The starting design, a 65-residue minibinder with four helices, had no reliably predicted way of sitting on its target, zebrafish nicotinamide/nicotinic acid mononucleotide adenylyltransferase 2.

Target sequence: MTENTKTHVILLSCGSFNPITKGHIHMFEKAREYLHKTGRFIVIGGIVSPVHDSYGKPGLVPSRHRLTMCQLAVQSSDWIRVDPWECYQDTWQTTCSVLEHHRDLMKRVTGCILSNVNTPSTTPVIGQPQNETSAIYQNTVNKSVAIKFWGKMSESLGKICCVRPHMDRFTFVDENANLGTAMRYEEIELRILLLCGSDLLESFCIPGLWNESDMEVIVGDFGIVVVPRDGADTERIMNHSSVLRKHKDNIIVVKDEIDHPMSIVSSTKSRLALQHGDGHVVDYLSQPVIDYILQSQLYINASG

Starting binder: MSEFEREFRRVYREMVERHGLSPARLFLELVEFGGWLAENSEELFEELRRSGVLREVIEEIRERA

Predicted structure:
Amino acid sequence: MTENTKTHVILLSCGSFNPITKGHIHMFEKAREYLHKTGRFIVIGGIVSPVHDSYGKPGLVPSRHRLTMCQLAVQSSDWIRVDPWECYQDTWQTTCSVLEHHRDLMKRVTGCILSNVNTPSTTPVIGQPQNETSAIYQNTVNKSVAIKFWGKMSESLGKICCVRPHMDRFTFVDENANLGTAMRYEEIELRILLLCGSDLLESFCIPGLWNESDMEVIVGDFGIVVVPRDGADTERIMNHSSVLRKHKDNIIVVKDEIDHPMSIVSSTKSRLALQHGDGHVVDYLSQPVIDYILQSQLYINASG
Amino acid sequence: MSEFEREFRRVYREMVERHGLSPARLFLELVEFGGWLAENSEELFEELRRSGVLREVIEEIRERA
Repeated sequence: MTENTKTHVILLSCGSFNPITKGHIHMFEKAREYLHKTGRFIVIGGIVSPVHDSYGKPGLVPSRHRLTMCQLAVQSSDWIRVDPWECYQDTWQTTCSVLEHHRDLMKRVTGCILSNVNTPSTTPVIGQPQNETSAIYQNTVNKSVAIKFWGKMSESLGKICCVRPHMDRFTFVDENANLGTAMRYEEIELRILLLCGSDLLESFCIPGLWNESDMEVIVGDFGIVVVPRDGADTERIMNHSSVLRKHKDNIIVVKDEIDHPMSIVSSTKSRLALQHGDGHVVDYLSQPVIDYILQSQLYINASG
Repeated sequence: MSEFEREFRRVYREMVERHGLSPARLFLELVEFGGWLAENSEELFEELRRSGVLREVIEEIRERA
């Protein structure tokens, strides 16, 4: 199969990550391995997106801690990053909103690089400070700012532990021009797939738990990759939801192997192990995450 | 080639070759940087877009897979 026929994939995992576990990272790795084995996909990145503090789950530690633990857990990865956008919003974000944010960002930035043939003359006739300085000064300031920001980016990347500023939503408004510009980019097929376990599929079967239009967007517009845990009957689950049946071609179930060792890893078991001083915590969490938890005195409130 | 494009390419190459960062890891950071440019300097955003660098990074990821 040629390179031009493969779908390029970003895997997105939304969750509490309270804390992030070895199981979460394992899901990314298994999904990538399976997708590559099919010969139809190439995974070009993975995103860990921790939920906003206002999610309302009991025992959810503040996002500053969850973001730090996620960074520590992925610092050795060469393709998975943590994205703080969801945590930095004013309010809780739906899974749809997070998916749409990353899709829109990808389309804007990557689509624009492919449109040299249709590159409009972007003359921002209003882009100058009109009262203060010459155009020469303005150009010098713009170039200096870009070099400073790129230098900061380069320094941050050098540590593989990136803490990025809150990104504002895109406000570039030219719906027709963006559409025309993006047409040349269509030669590279890029998709964002939601990465999840069987629990997400089961939740789609619970009446009223999800907004129905959100489910249609998640499964119909984006798609999902499911890494089942031990004994999950994903085929039965998908048959009990009309939205899952309708869009089964957008659902990729990782079928390749038994994941017995990771079936017992969870954030809940990790928190219990920490509360009771159980040495098995090393089976659930990476050492840097454990060290951070102990130093920050997290997850000790129930038993001391 | 503009000064910005030359510097962008130099930094990317330095990150991959001297600091050992994978193109896949850098790609996501480059996308976030591009999004930041779109909000802070339309001129430099357009230079990044015209350069084709992000497409080249995607191809490099593919070649290494």

All structures and binding outcomes here were computed, not measured. Each mutant carried several swaps in the binder and was compared with the incumbent, the best design up to that point.

The predicted interface after R25Y+R49L+I58Y was less stable, so the starting design stayed. The swaps lay in helices 2, 3 and 4, respectively. Neither design could be placed with confidence, leaving no contacts to explain the difference.

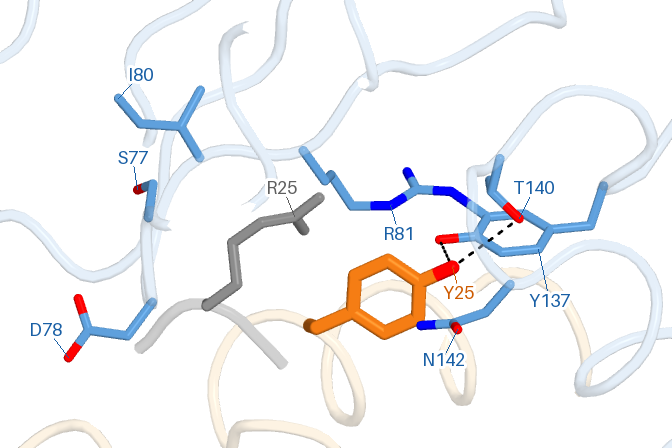
R25Y near target D78, I80 and R81, with the old side chain gray, the new one orange and target residues blue. Only one of the repeated predictions is pictured each time, with dashes for its possible hydrogen bonds; the discussion ignores those that don't recur across predictions.

The E42R+R62A mutant was predicted to bind far more tightly and became the incumbent. The binder now had a defined position, with A62 in helix 4 against target I42, while R42 in helix 3 only grazed target F172 and A177. Alanine may suit that hydrophobic spot better than a long, charged arginine, though neither swap was tested alone.

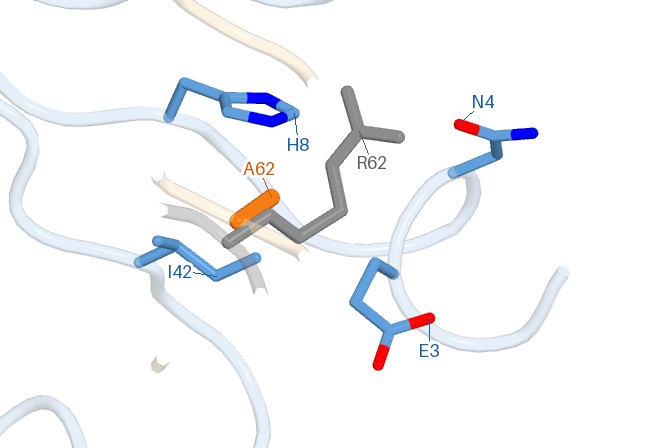
R62A beside target H8 and I42.

Between the incumbent and L28V+F45Y+R50P, the better predicted binder was the incumbent, by far. Binder L28 had rested against target R81, and F45 against target R108 and V109, while R50 had brushed target M183. The mutant had no dependable placement. Proline may have disrupted helix 3, or the shorter valine may have loosened helix 2's packing.

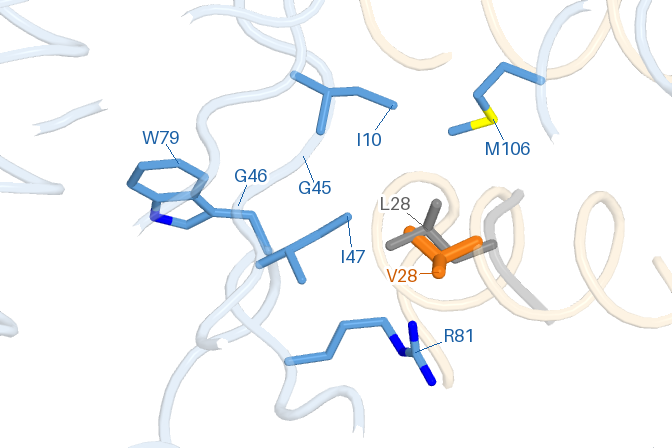
L28V among target G45, I47 and R81.

The binder bearing E7R+R25E+N40E greatly underperformed the incumbent in prediction. In helix 1, E7 had hydrogen-bonded to target S156; in helix 2, R25 had lain against target D78, and N40 had lacked a steady partner. The defined binding position vanished, plausibly because of one or both charge reversals.

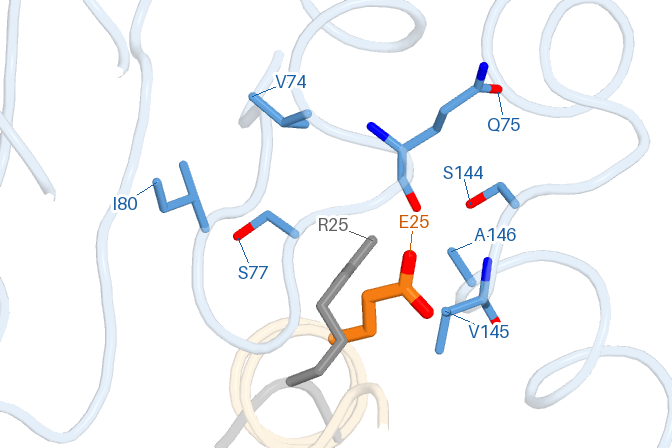
R25E, laid onto the earlier pose, near target S77, I80 and V145.

The modelled interface after V31W+R49Y+S51W was much less stable. Binder V31 in helix 2 had nestled against target L105 and M106; in helix 3, R49 had met target V109 and S51 had skimmed target M183. No trustworthy arrangement remained, perhaps because the bulky aromatic rings could not all fit.

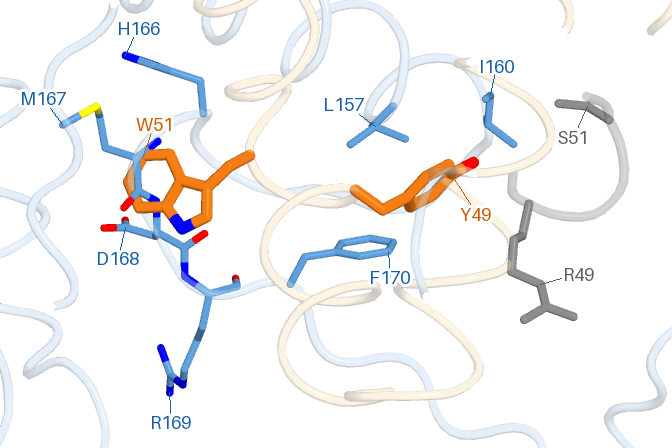
R49Y+S51W, laid onto the earlier pose, with target H166, M167 and F170.

The E7K+F8L+N40G mutant was expected to bind far less tightly than the incumbent. It could not be placed reliably, whereas binder E7 had engaged target S156 and I160, and F8 had leaned on target M153. Weaker helix 1 contacts could explain this, as could a flexible glycine in helix 2.

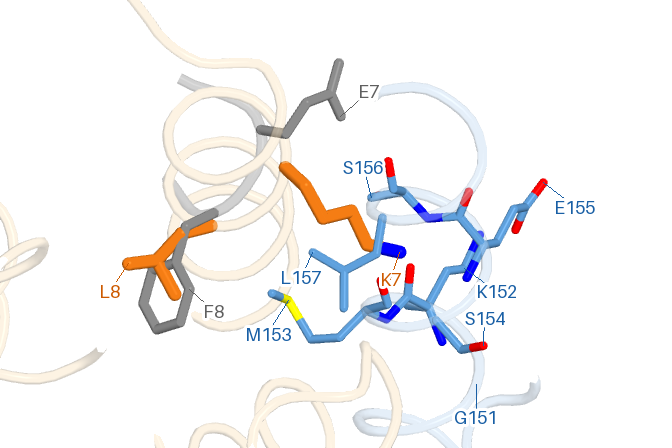
E7K+F8L, laid onto the earlier pose, near target M153 and S156.

Of the incumbent and R25K+A38E+L48F, the better predicted binder was the mutant, and its swaps were carried forward. The binder shifted. K25 kept the backbone hydrogen bond to target D78 and added bonds to the backbone of target V74, S77 and I80, while the close approach of like charges between binder R25 and target R81 was gone. E38 formed a salt bridge with target R108, which A38 had hardly reached. In helix 3, F48 met target V109, where L48 had made no steady contact. Lysine's ammonium group suits a cluster of backbone carbonyls, but any of these swaps could have helped.

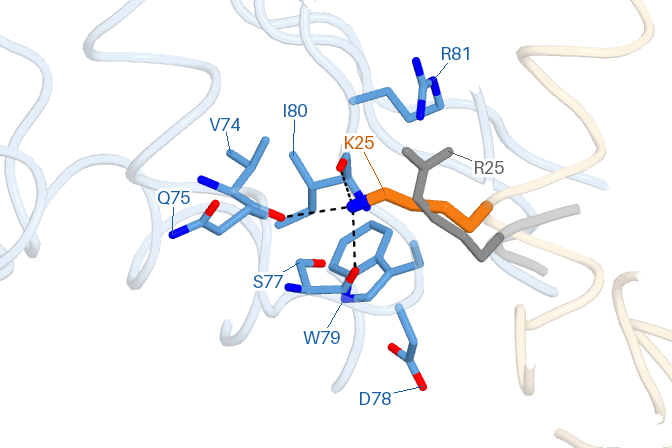
R25K among target V74, S77, D78 and I80.

The binder bearing V31G+G34A+E38K fell far short of the incumbent in prediction, with no clear position on the target. Within helix 2, glycine removed the side chain that had met target L105 and M106, alanine added bulk near target V109, and lysine put a positive charge where glutamate had paired with target R108. Lost packing and repulsion were both plausible causes.

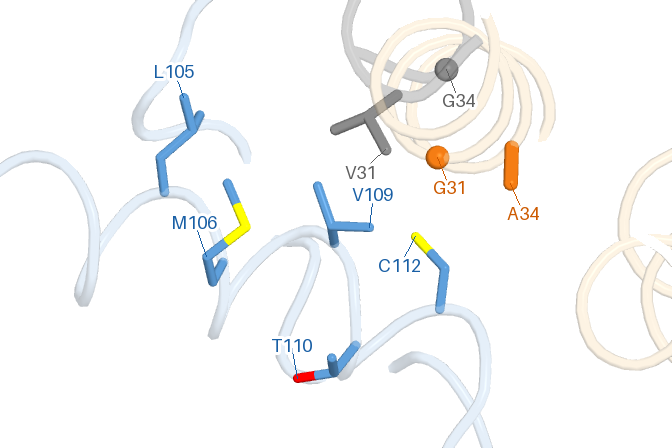
V31G+G34A beside target L105, M106 and V109.

The computed interface after K25E+E29Y was far less stable. In a shifted arrangement, binder E25 kept the backbone bond to target D78 and paired with target R164, but lost lysine's other hydrogen bonds. Y29, also in helix 2, touched target R81, M153 and L157, yet gave up the salt bridge to R81. The new contacts apparently could not replace the old polar ones.

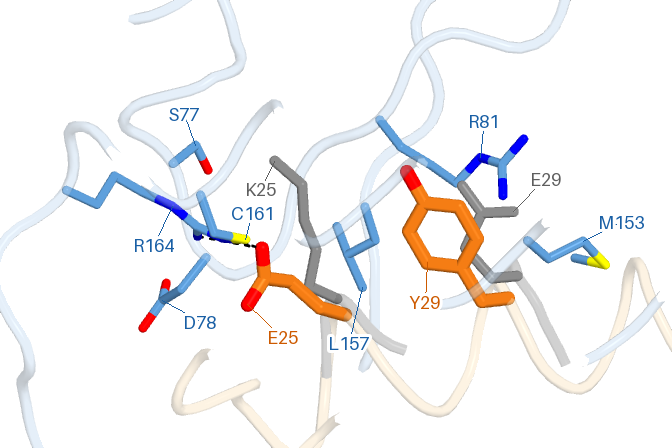
K25E+E29Y near target D78, R81 and R164, with the old binder laid onto the new pose.

The R10F+Y12F+A65H mutant was predicted to bind much less tightly. In helix 1, F10 traded a glancing contact with target S156 for packing on target F170, and position 12 still had no steady partner. The terminal H65 lay against target H36. The binder moved and gained contacts elsewhere, but K25 lost its bond to target I80. These changes did not readily explain so large a decline.

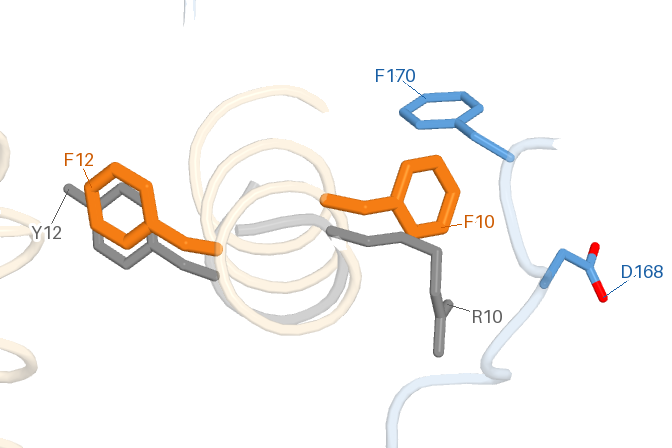
R10F+Y12F with target D168 and F170, the old binder laid onto the new pose.

Between the incumbent and E3D+L54Y, the predictions favored the incumbent. In helix 1, D3 gained a salt bridge to target R164, where E3 had only brushed target I160. In helix 4, Y54 kept leucine's contacts with target V109 and T110. However, binder F27 lost its packing on target M106, suggesting that the larger ring disturbed the neighboring fit.

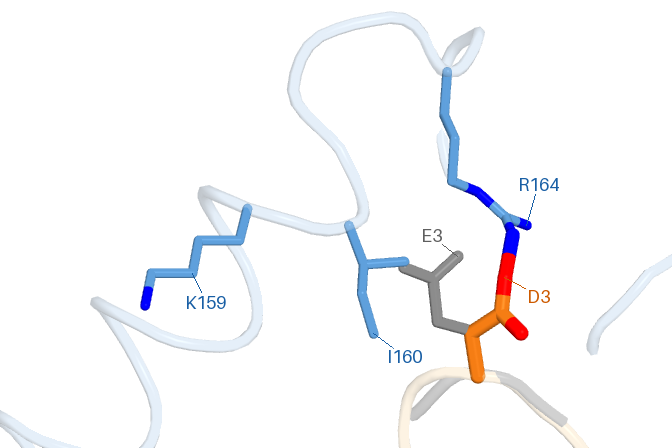
E3D near target I160 and R164.

The binder bearing V11R+K25T was computed to underperform the incumbent. V11 in helix 1 had fitted against target K152 and M153; after the binder shifted, R11 scarcely reached M153. T25 hydrogen-bonded only to target D78. Threonine was probably too short to reproduce lysine's network, and arginine may have been unwelcome beside the positive target K152.

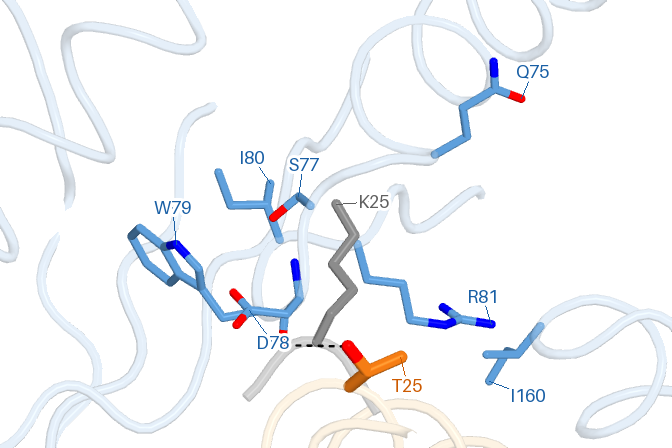
K25T beside target S77, D78 and I80.

The predicted interface after L21I+V53F+R55H was more stable, making this mutant the incumbent. In helix 4, H55 retained arginine's contact with target I188, added target C112 and hydrogen-bonded to the backbone of target T110. Loop residue I21 met target V145 as leucine had, and position 53 still made no steady contact. The binder also shifted, bringing M15 against target K148. The compact histidine offered the most visible explanation, although its effect was not isolated.

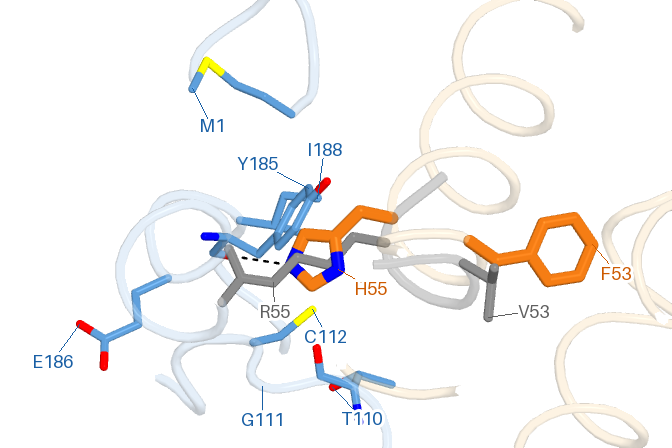
R55H+V53F with target T110, C112 and I188.

The L28M+E29Q+R42K mutant was expected to bind far more weakly than the incumbent. Binder Q29 still touched target A146 and F149, but lost glutamate's salt bridge to target R81 and hydrogen bond to target W150. As the binder moved, M28 left target G45 and reached target I10 and M106; position 42 had no steady contact before or after. Binder E32 now paired with target R81, apparently without making up the loss.

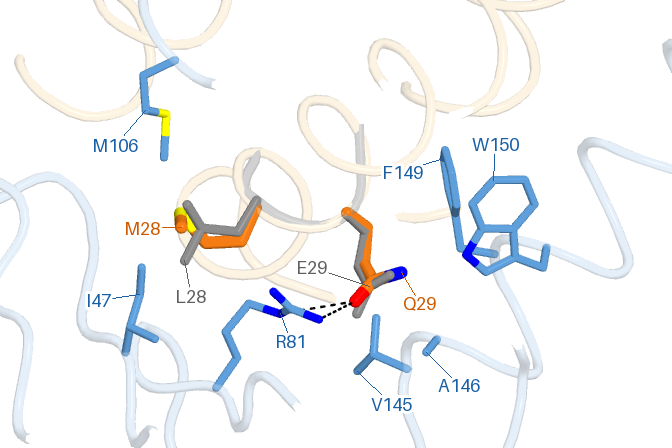
E29Q+L28M among target I47, R81, F149 and W150.

Of the incumbent and I21M+L54H+I58D, the incumbent was by far the better modelled binder. In helix 4, I58 had packed against target H8, I44 and I188, whereas D58 kept only H8, adding a hydrogen bond. H54 bonded to the backbone of target T110 but lost target V109, and M21 left target V145 as the binder shifted. Polar bonds seemed a poor exchange for hydrophobic packing here.

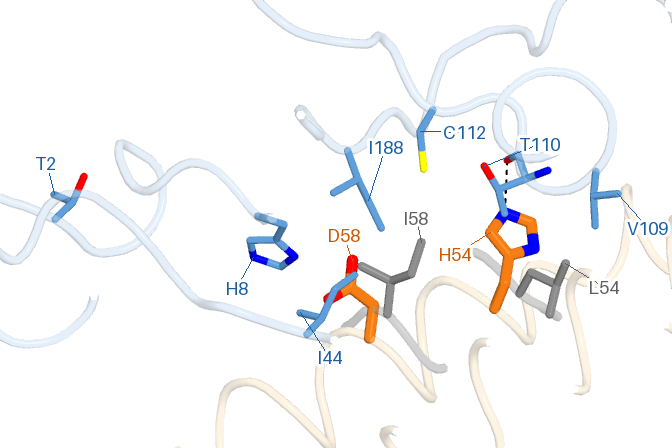
I58D+L54H near target H8, I44, V109 and T110.

The binder bearing F8W+L28N+E38Y performed far below the incumbent in prediction. N28 bonded to the backbone of target W79 but lost leucine's packing on target G45 and I47. Y38 touched target R108 without the salt bridge. W8 stayed on target M153, yet helix 1 changed partners, and E7 lost its bond to target S156. Any of these losses could have contributed.

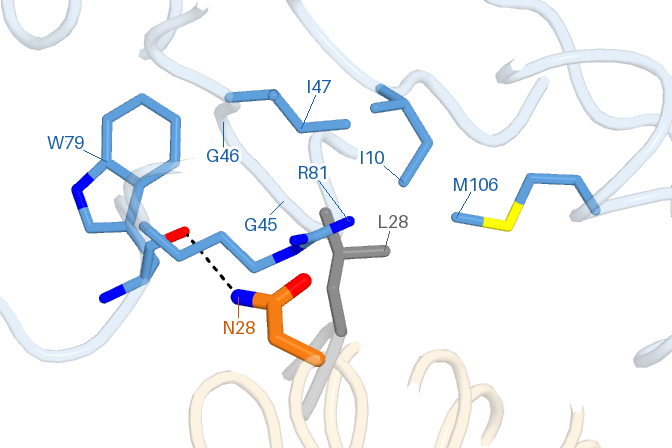
L28N among target G45, I47, W79 and R81.

The best design overall combined E42R+R62A, R25K+A38E+L48F and L21I+V53F+R55H. It was predicted to bind far better than the start, with a confidently modelled interface.

Final binder: MSEFEREFRRVYREMVERHGISPAKLFLELVEFGGWLEENSRELFEEFRRSGFLHEVIEEIAERA

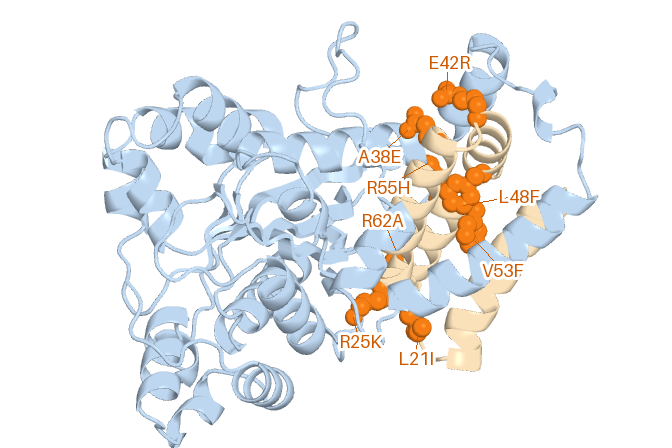
The final complex, with the target pale blue, the binder pale orange and side chains that differ from the start as orange spheres.

Because swaps always came in groups, preferences at single positions remain inferences. The predictions favored a binder whose helix 2 carried well-placed charges: lysine at 25 for the target backbone at V74, S77 and I80, glutamate at 29 for target R81 and W150, and glutamate at 38 for target R108. Hydrophobic side chains filled the spaces between them, with binder F27, L28 and V31 covering the target surface around I44, I47 and M106, and binder F33 and W36 meeting target W150 and L157.

In helix 1, the favored pattern placed F8 and V11 on target M153 and E7 at target S156, followed by a branched aliphatic loop residue at 21 for target V145. Helix 3 laid F45 and R49 against target V109. Helix 4 did best with aliphatic L54 and I58 on target V109 and I44, histidine at 55 by target T110, and a small alanine at 62 against target I42.

The predictions disfavored mutants that removed or reversed the charges at binder positions 7, 25, 29 or 38, put polar residues at 11, 28, 54 or 58, or greatly changed the size of residue 31. A new salt bridge or hydrogen bond was generally not enough when established packing or the K25 network was lost.